Mutating a minibinder against a CBF/NF-Y histone domain protein

The target is a eukaryotic transcription factor CBF/NF-Y/archaeal histone domain-containing protein.

Target sequence: MSGEAEEAGAAGREQDRYLPIANISRIMKKALPGNAKIAKDAKEAMQECISEFISFITSEASDKCLRERRKTINGDDLLWAMQTLGFEEYQEPLKIYLQKFREAEANAGQGGGR

Starting binder sequence: PPATVDPDNPEVMGFLRVLGDLFGIAEIRALQNMDGAEHREYARLKRELDAARAAARSGDPALVRAHFRAAHRFFRYIVEKSMQPRR

This is the structural model for those sequences.
């Protein structure tokens, strides 16, 4: 009976794969003065806030996938969700990220030198 | 079952990391750039996000969208203030 409490937060573990607590500290240090102290409760609150926002975006992308009978979301689904939900001002940086990521994949996928 | 994030898809995992970075930096900068009156705007953003989550659990998608649209209004205001030159 003693092991149940350890794994109650499966959703928390999922967010740790793309939003680990170390990433939260890095984000906060980038945006705060260099000598700012970051309380543990502030890190946890920020992680939860960002995680809820990301979950909201991915849930909308997931609904699109289900209507198109696909099982996993892709970057275009996420861009569509951002636009649909009215977060257009973040769309350009993320679109540029996807373009550069896909260009790097295409270069690596040549296979000629590797 | 709903569509999921594939953890072995580096395109999607990278996208979500960048999205989290952008949102997180904007939220923190809003806190630092607020005076006391504008600090209430951030508390309102957090309240609207909490309300959207509660609406999702109750199965009311129209209410979810209304709360996130309200949250987006405060979030956008905060981002715009963060991008203005400092005096």
């Amino acid at each position: 009976m003693s092991g149940e409490a350890e794994e109650a937060g499966a959703a928390g573990r999922e967010q740790d794969r793309y939003l680990p607590i170390a990433n939260i500290s890095r984000i906060m240090k980038k945006a705060l003065p260099g000598n700012a102290k970051i309380a543990k409760d502030a890190k946890e609150a920020m992680q939860e806030c960002i995680s809820e926002f990301i979950s909201f975006i991915t849930s909308e992308a997931s609904d699109k996938c289900l209507r198109e009978r696909r099982k996993t979301i892709n970057g275009d689904d996420l861009l569509w969700a951002m636009q649909t939900l009215g977060f257009e001002e973040y769309q350009e940086p993320l679109k540029i990220y996807l373009q550069k990521f896909r260009e790097a994949e295409a270069n690596a996928g040549q296979g000629g030198g590797r | 079952p709903p569509a999921t994030v594939d953890p072995d898809n580096p395109e999607v995992m990278g996208f979500l990391r960048v999205l989290g970075d952008l949102f997180g930096i904007a939220e923190i900068r809003a806190l630092q750039n607020m005076d006391g009156a504008e600090h209430r705007e951030y508390a309102r953003l957090k309240r609207e996000l909490d309300a959207a989550r509660a609406a999702a659990r109750s199965g009311d998608p129209a209410l979810v969208r209304a709360h996130f649209r309200a949250a987006h209004r405060f979030f956008r205001y905060i981002v715009e203030k963060s991008m203005q030159p400092r005096r």

Every structure and effect described here is a computed prediction, and none has been confirmed by experiment.

Problem: What does Leu16Ile, in the binder's first helix, do to the starting design?

Solution: Affinity is expected to stay about the same. Leucine touches the target's Tyr18, Ile54, Thr58 and Leu78, while isoleucine, which branches closer to the backbone, reaches only Tyr18 and Ile54. A hydrophobic side chain of this size seems sufficient. The starting design remains the parent sequence, the best so far, on which the next trial builds.

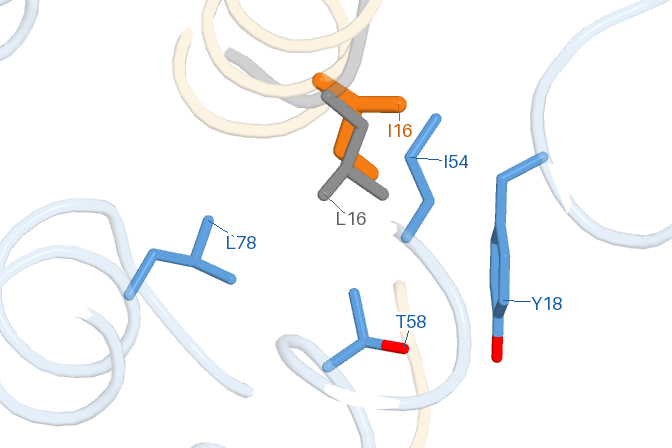
Leu16Ile is shown with the old side chain in gray, the new one in orange, and target Tyr18, Ile54, Thr58 and Leu78 in blue. These views use one predicted model apiece and draw its polar contacts as dashes; the text counts only contacts that most of the models share.

Problem: How does the binder fare with Phe15Trp in the same helix?

Solution: This mutation is expected to reduce affinity. Phenylalanine nestles among the target's Leu78, Leu79, Leu94 and Leu98, whereas the tryptophan variant cannot be placed reliably on the target. The larger ring may not fit between these leucines. Phe15 stays.

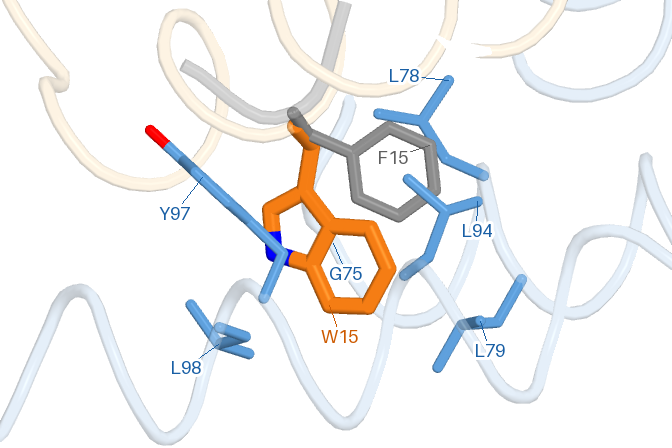
Phe15Trp is shown with target Leu78, Leu79, Leu94 and Leu98.

Problem: What follows from Val18Thr, a turn further along?

Solution: Little change in affinity is predicted, and valine is kept. It lies against target Leu94 and Tyr97. Threonine, similar in shape but bearing a hydroxyl, retains only Leu94. Tyr97 instead hydrogen bonds to the binder's backbone at Glu11 and Phe15, which may offset the loss.

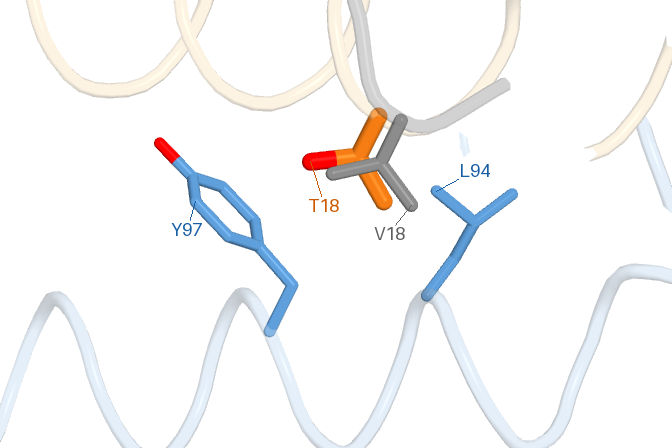
Val18Thr appears beside target Leu94 and Tyr97.

Problem: What is the effect of Thr4Val in the binder's N-terminal loop?

Solution: Expected affinity is essentially unchanged. With either residue, the binder's backbone hydrogen bonds to the backbone of target Lys71 and Ile73. That pairing does not use the threonine hydroxyl, which probably explains the tolerance. The parent sequence stands.

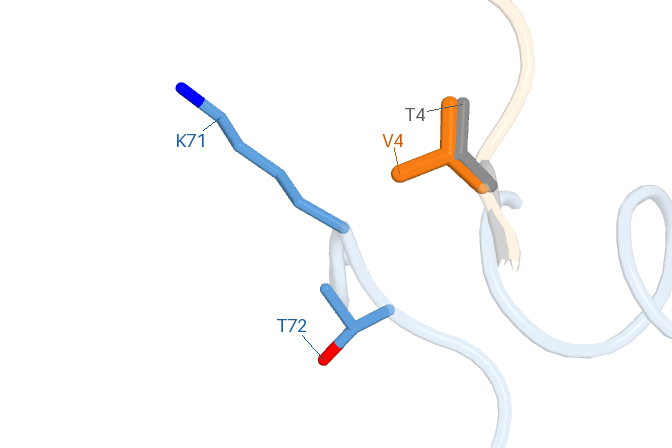
Thr4Val appears beside target Lys71 and Thr72.

Problem: What happens when Val5Leu in that loop joins Phe23Trp and Gln32Asp in the first helix?

Solution: Together they are expected to reduce affinity, and none is kept. In the parent sequence, Val5 meets target Thr58, Phe23 rests against target Cys49, Ile50 and Phe53, and Gln32 grazes target Ala31. The variant yields no dependable bound arrangement. Crowding by the larger side chains is plausible, but it cannot be separated from the effect of the added charge.

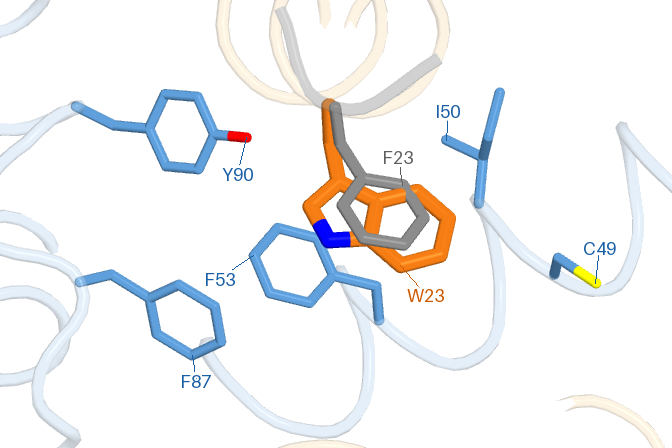
Phe23Trp is shown with target Cys49, Ile50, Phe53, Phe87 and Tyr90.

Problem: How do Thr4Ile in the loop, Glu27Gln in the first helix and His72Tyr in the third act together?

Solution: They are expected to enhance affinity greatly, and the variant becomes the parent sequence. Ile4 preserves the backbone pairing with target Lys71 and Ile73. Binder Glu27 and His72 have no lasting hold on the target, but the uncharged Gln27 lies against its Met46 and Cys49, and Tyr72 meets its Phe87. Nearby, binder Phe75 gains contact with target Phe53, and binder Arg76 hydrogen bonds to the backbone of target Gly86. Broader coverage of hydrophobic surface may explain the gain, though no single mutation can be credited.

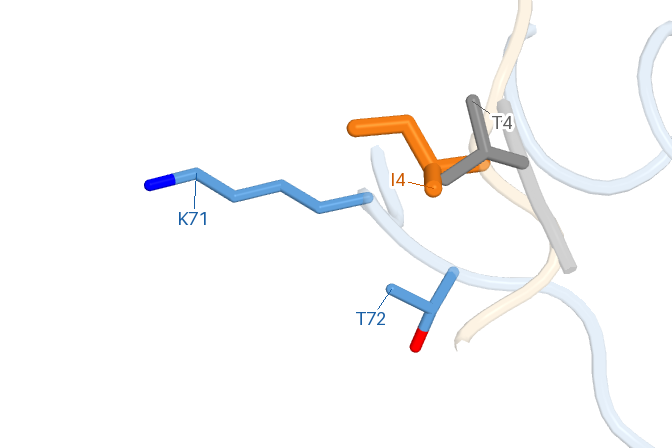
Thr4Ile is shown with target Lys71 and Thr72.

Problem: What does Phe68Arg do in the binder's third helix?

Solution: It is expected to enhance affinity by a large margin and enters the parent sequence. Phenylalanine leans on target Phe56, while arginine hydrogen bonds to target Ser59 and forms a salt bridge with target Glu60. Elsewhere, binder Leu22 gains contact with target Tyr90, and binder Ile25 with target Lys30. Position 68 faces a polar, acidic edge of the target, which probably suits a polar side chain better than an oily ring.

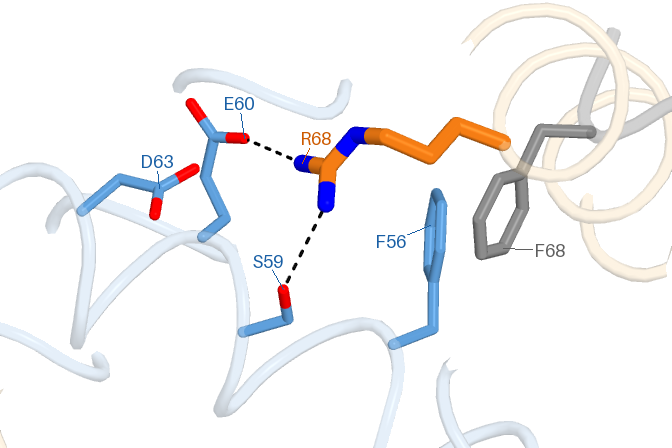
Phe68Arg is shown near target Phe56, Ser59, Glu60 and Asp63, with the old binder laid onto the new pose.

Problem: What comes of Leu19Trp in the first helix?

Solution: Tryptophan is expected to reduce affinity, so leucine stays. Leu19 touches the target's Phe53, Ile57 and Met82, and tryptophan also reaches its Ile54, Tyr90 and Leu94. However, binder Leu16 loses target Thr58, and binder Ile25 loses target Lys30 and Ala31. The bulky ring may gain its own contacts at the cost of unseating the helix.

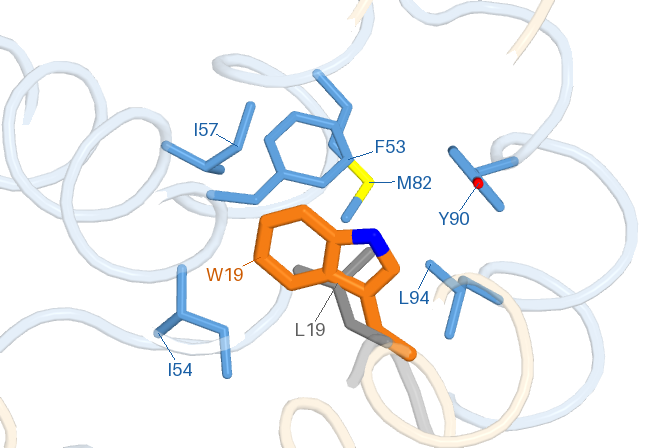
Leu19Trp appears among target Phe53, Ile54, Ile57, Met82, Tyr90 and Leu94.

Problem: How does the third helix respond to Leu63Asp, Tyr72His and Val79Ala?

Solution: Predicted affinity holds about level, and the parent sequence is retained. Neither residue at binder position 63 engages the target consistently. His72 keeps tyrosine's contact with target Phe87, adds Phe56 and Leu85, and hydrogen bonds to the Leu85 backbone. The smaller Ala79 still touches target Phe87 but gives up Glu89 and Tyr90. These gains and losses may cancel, or each may be minor.

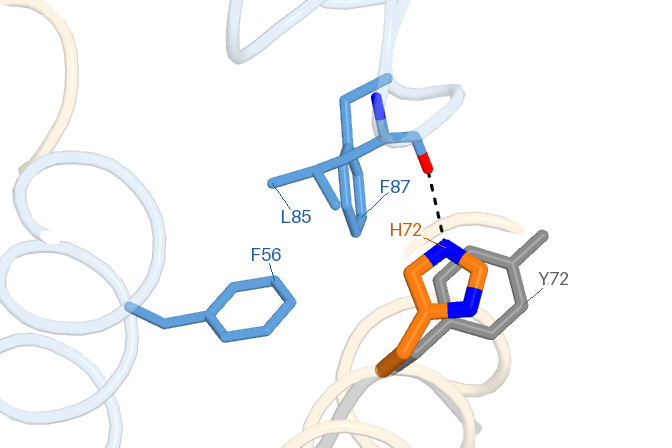
Tyr72His is shown with target Phe56, Leu85 and Phe87.

Problem: What results from Glu11Asn and Arg17Tyr in the first helix, with His67Leu in the third?

Solution: The set is expected to reduce affinity and is dropped. Glu11 forms a salt bridge with target Arg102, hydrogen bonds to the backbone of target Gly75 and touches Leu98 and Phe101. The shorter, neutral asparagine keeps only Phe101. Leu67 loses histidine's hydrogen bond to target Glu52. Tyr17 removes a positive charge near target Arg26 and meets target Pro20, but the lost polar bonds may outweigh that relief.

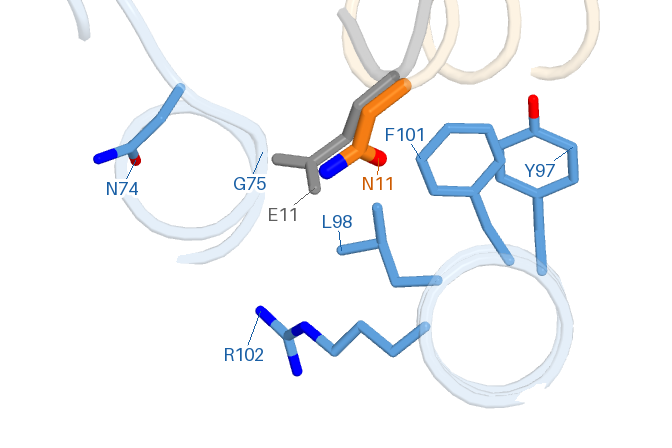
Glu11Asn appears with target Gly75, Leu98, Phe101 and Arg102.

Problem: What is the effect of Ala71Arg in the third helix?

Solution: No appreciable shift in affinity is expected, and alanine remains. Both residues touch target Phe56. Arginine adds a hydrogen bond to target Ser55, but binder Arg68 loses its bond to target Ser59, so the change may amount to an even trade.

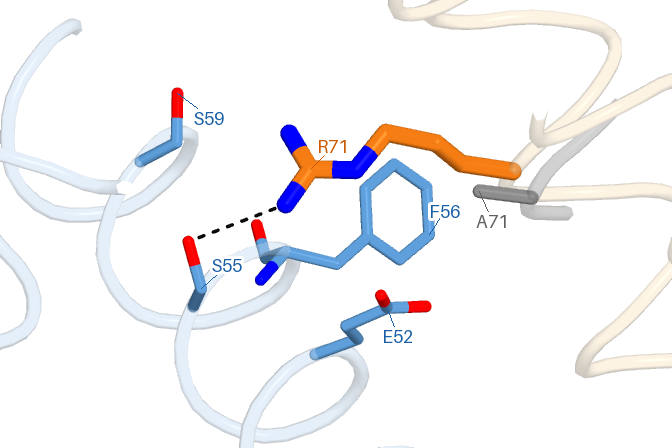
Ala71Arg is shown with target Glu52, Ser55, Phe56 and Ser59.

Problem: How does the binder fare with Leu19Tyr in the first helix?

Solution: This mutation is expected to reduce affinity sharply and is not kept. Tyrosine retains leucine's contacts with target Phe53, Ile57 and Met82 and adds Ile54 and Leu94, while binder Ile25 again parts from target Lys30 and Ala31. As with tryptophan, bulk may displace the helix. Burying a hydroxyl among nonpolar side chains could explain the heavier penalty.

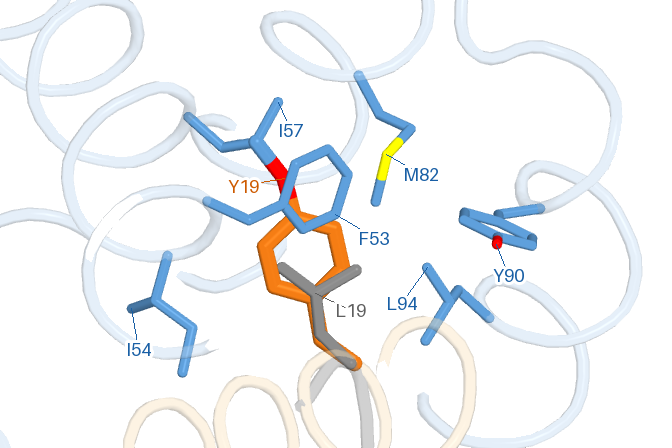
Leu19Tyr appears among target Phe53, Ile54, Ile57, Met82 and Leu94.

Problem: What happens with Phe15Arg and Ala26Ile in the first helix and Ala56Leu in the second?

Solution: The combination is expected to reduce affinity greatly, so the parent sequence stands. Phe15 contacts target Leu78, Leu79, Leu94, Tyr97 and Leu98, whereas arginine reaches only Gly75 and Leu78. Binder Glu11 also loses its hydrogen bond to target Gly75. Ile26 meets target Tyr90 more fully than alanine does, and position 56 has no stable contact either way. A charge in the leucine pocket is the likeliest cause, although this trial does not isolate it.

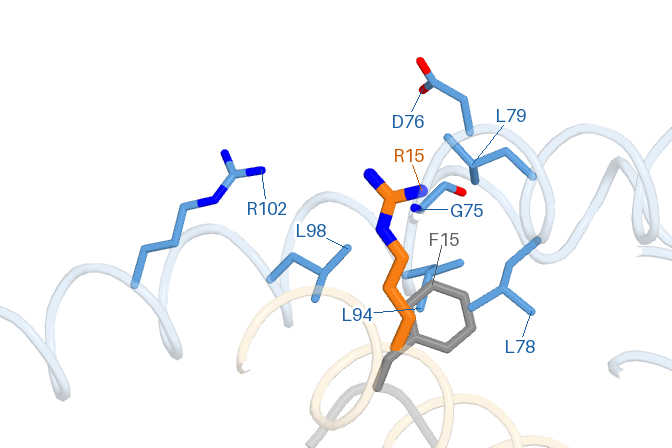
Phe15Arg is shown with target Gly75, Leu78, Leu79, Leu94 and Leu98.

Problem: What does Met83Gln do near the end of the third helix?

Solution: It leaves modelled affinity much as it is, and methionine is retained. Either side chain lies against target Glu89, suggesting that this spot accepts a flexible residue whether polar or nonpolar.

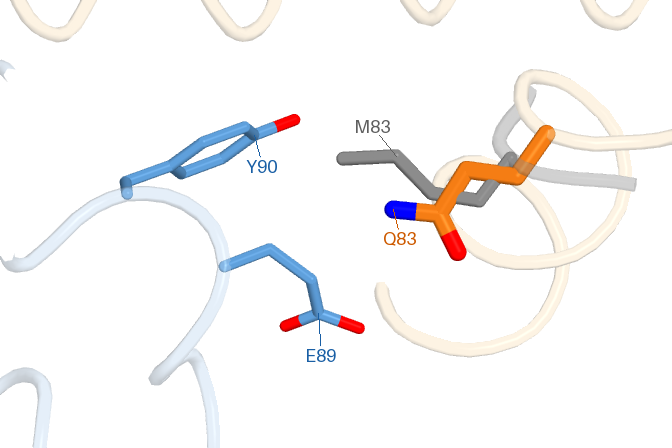
Met83Gln appears beside target Glu89 and Tyr90.

Problem: What follows from Val18Phe in the first helix?

Solution: Similar affinity is expected, so valine stays. Phenylalanine keeps target Leu94 and Tyr97 and adds Pro93, while binder Phe15 loses target Leu98 and binder Leu22 loses target Tyr90. Taken with the threonine result, this suggests that position 18 is much more permissive than position 19.

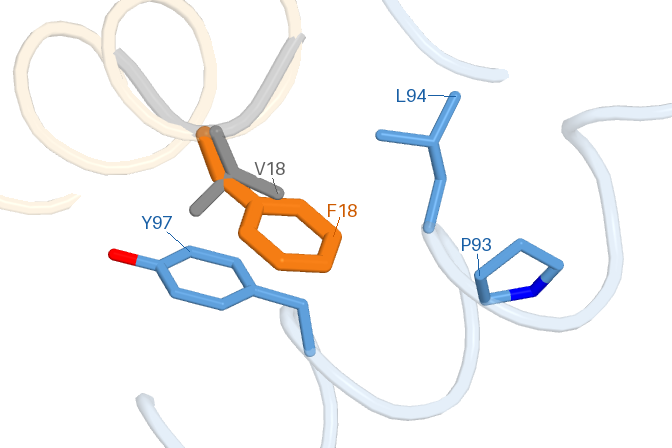
Val18Phe is shown with target Pro93, Leu94 and Tyr97.

Problem: How do Ile25Val, Arg53Lys and Arg68Asn, one in each binder helix, act together?

Solution: Predicted affinity hardly moves, and they are not carried forward. Val25 preserves contact with target Lys30 and Ala31, and Lys53 preserves the salt bridge to target Glu52. Asn68 gives up the bonds to target Ser59 and Glu60 and only brushes Phe56. The contacts do not explain why this costs so little. Perhaps the earlier gain at position 68 owes more to replacing phenylalanine with a polar residue than to arginine's particular bonds.

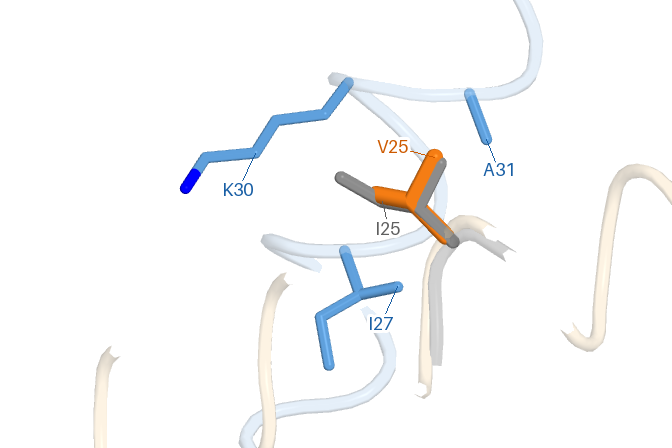
Ile25Val appears beside target Ile27, Lys30 and Ala31.

Problem: What comes of Glu11Tyr, Met13Trp and Gln27Glu, all in the first helix?

Solution: These mutations are expected to reduce affinity and are set aside. Tyr11 still touches target Leu98 and Phe101 and hydrogen bonds to Arg102, but lacks glutamate's salt bridge and its bond to target Gly75. Trp13 extends methionine's contact with target Pro20 to Tyr18 and Leu19. Glu27 keeps target Met46 and Cys49 but puts a charge against them. Losing the charge at position 11 or restoring it at 27 would fit earlier trials, though tryptophan's bulk may also contribute.

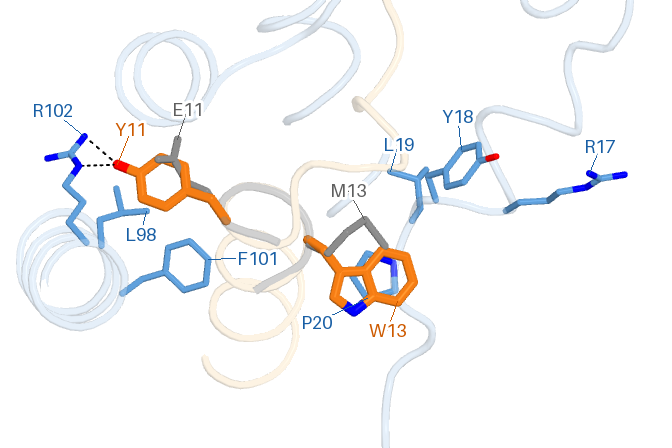
Glu11Tyr and Met13Trp are shown with target Tyr18, Leu19, Pro20, Leu98, Phe101 and Arg102.

The best design overall carries Thr4Ile, Glu27Gln, Phe68Arg and His72Tyr, which together are expected to enhance affinity greatly over the start.

Final binder sequence: PPAIVDPDNPEVMGFLRVLGDLFGIAQIRALQNMDGAEHREYARLKRELDAARAAARSGDPALVRAHRRAAYRFFRYIVEKSMQPRR

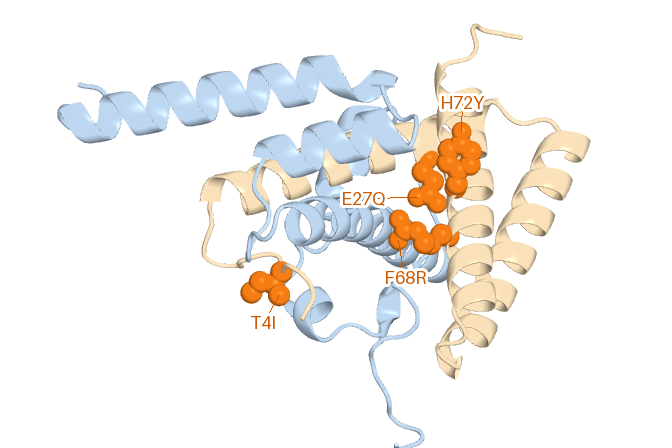
The final complex shows the target in pale blue, the binder in pale orange and the side chains that differ from the start as orange spheres.

The predictions favor a first helix with closely fitted hydrophobic side chains: Phe15 among the target's leucines, Leu19 against its Phe53, Ile57 and Met82, and probably Phe23 beside its Cys49 and Ile50. The binder's loop pairs through its backbone with target Lys71 and Ile73, whether position 4 holds threonine, valine or isoleucine. At binder position 68, near target Ser59 and Glu60, a polar residue is favored over phenylalanine.

Less directly, the combined trials favor glutamate at binder position 11 facing target Arg102, neutral glutamine at 27, and a third helix that covers target Phe87, with tyrosine or possibly histidine at 72. Binder positions 16, 18, 71 and 83 tolerate the substitutions tried. The predictions argue against tryptophan and probably a charge at 15, and against large aromatic rings at 19, even when those rings touch more of the target.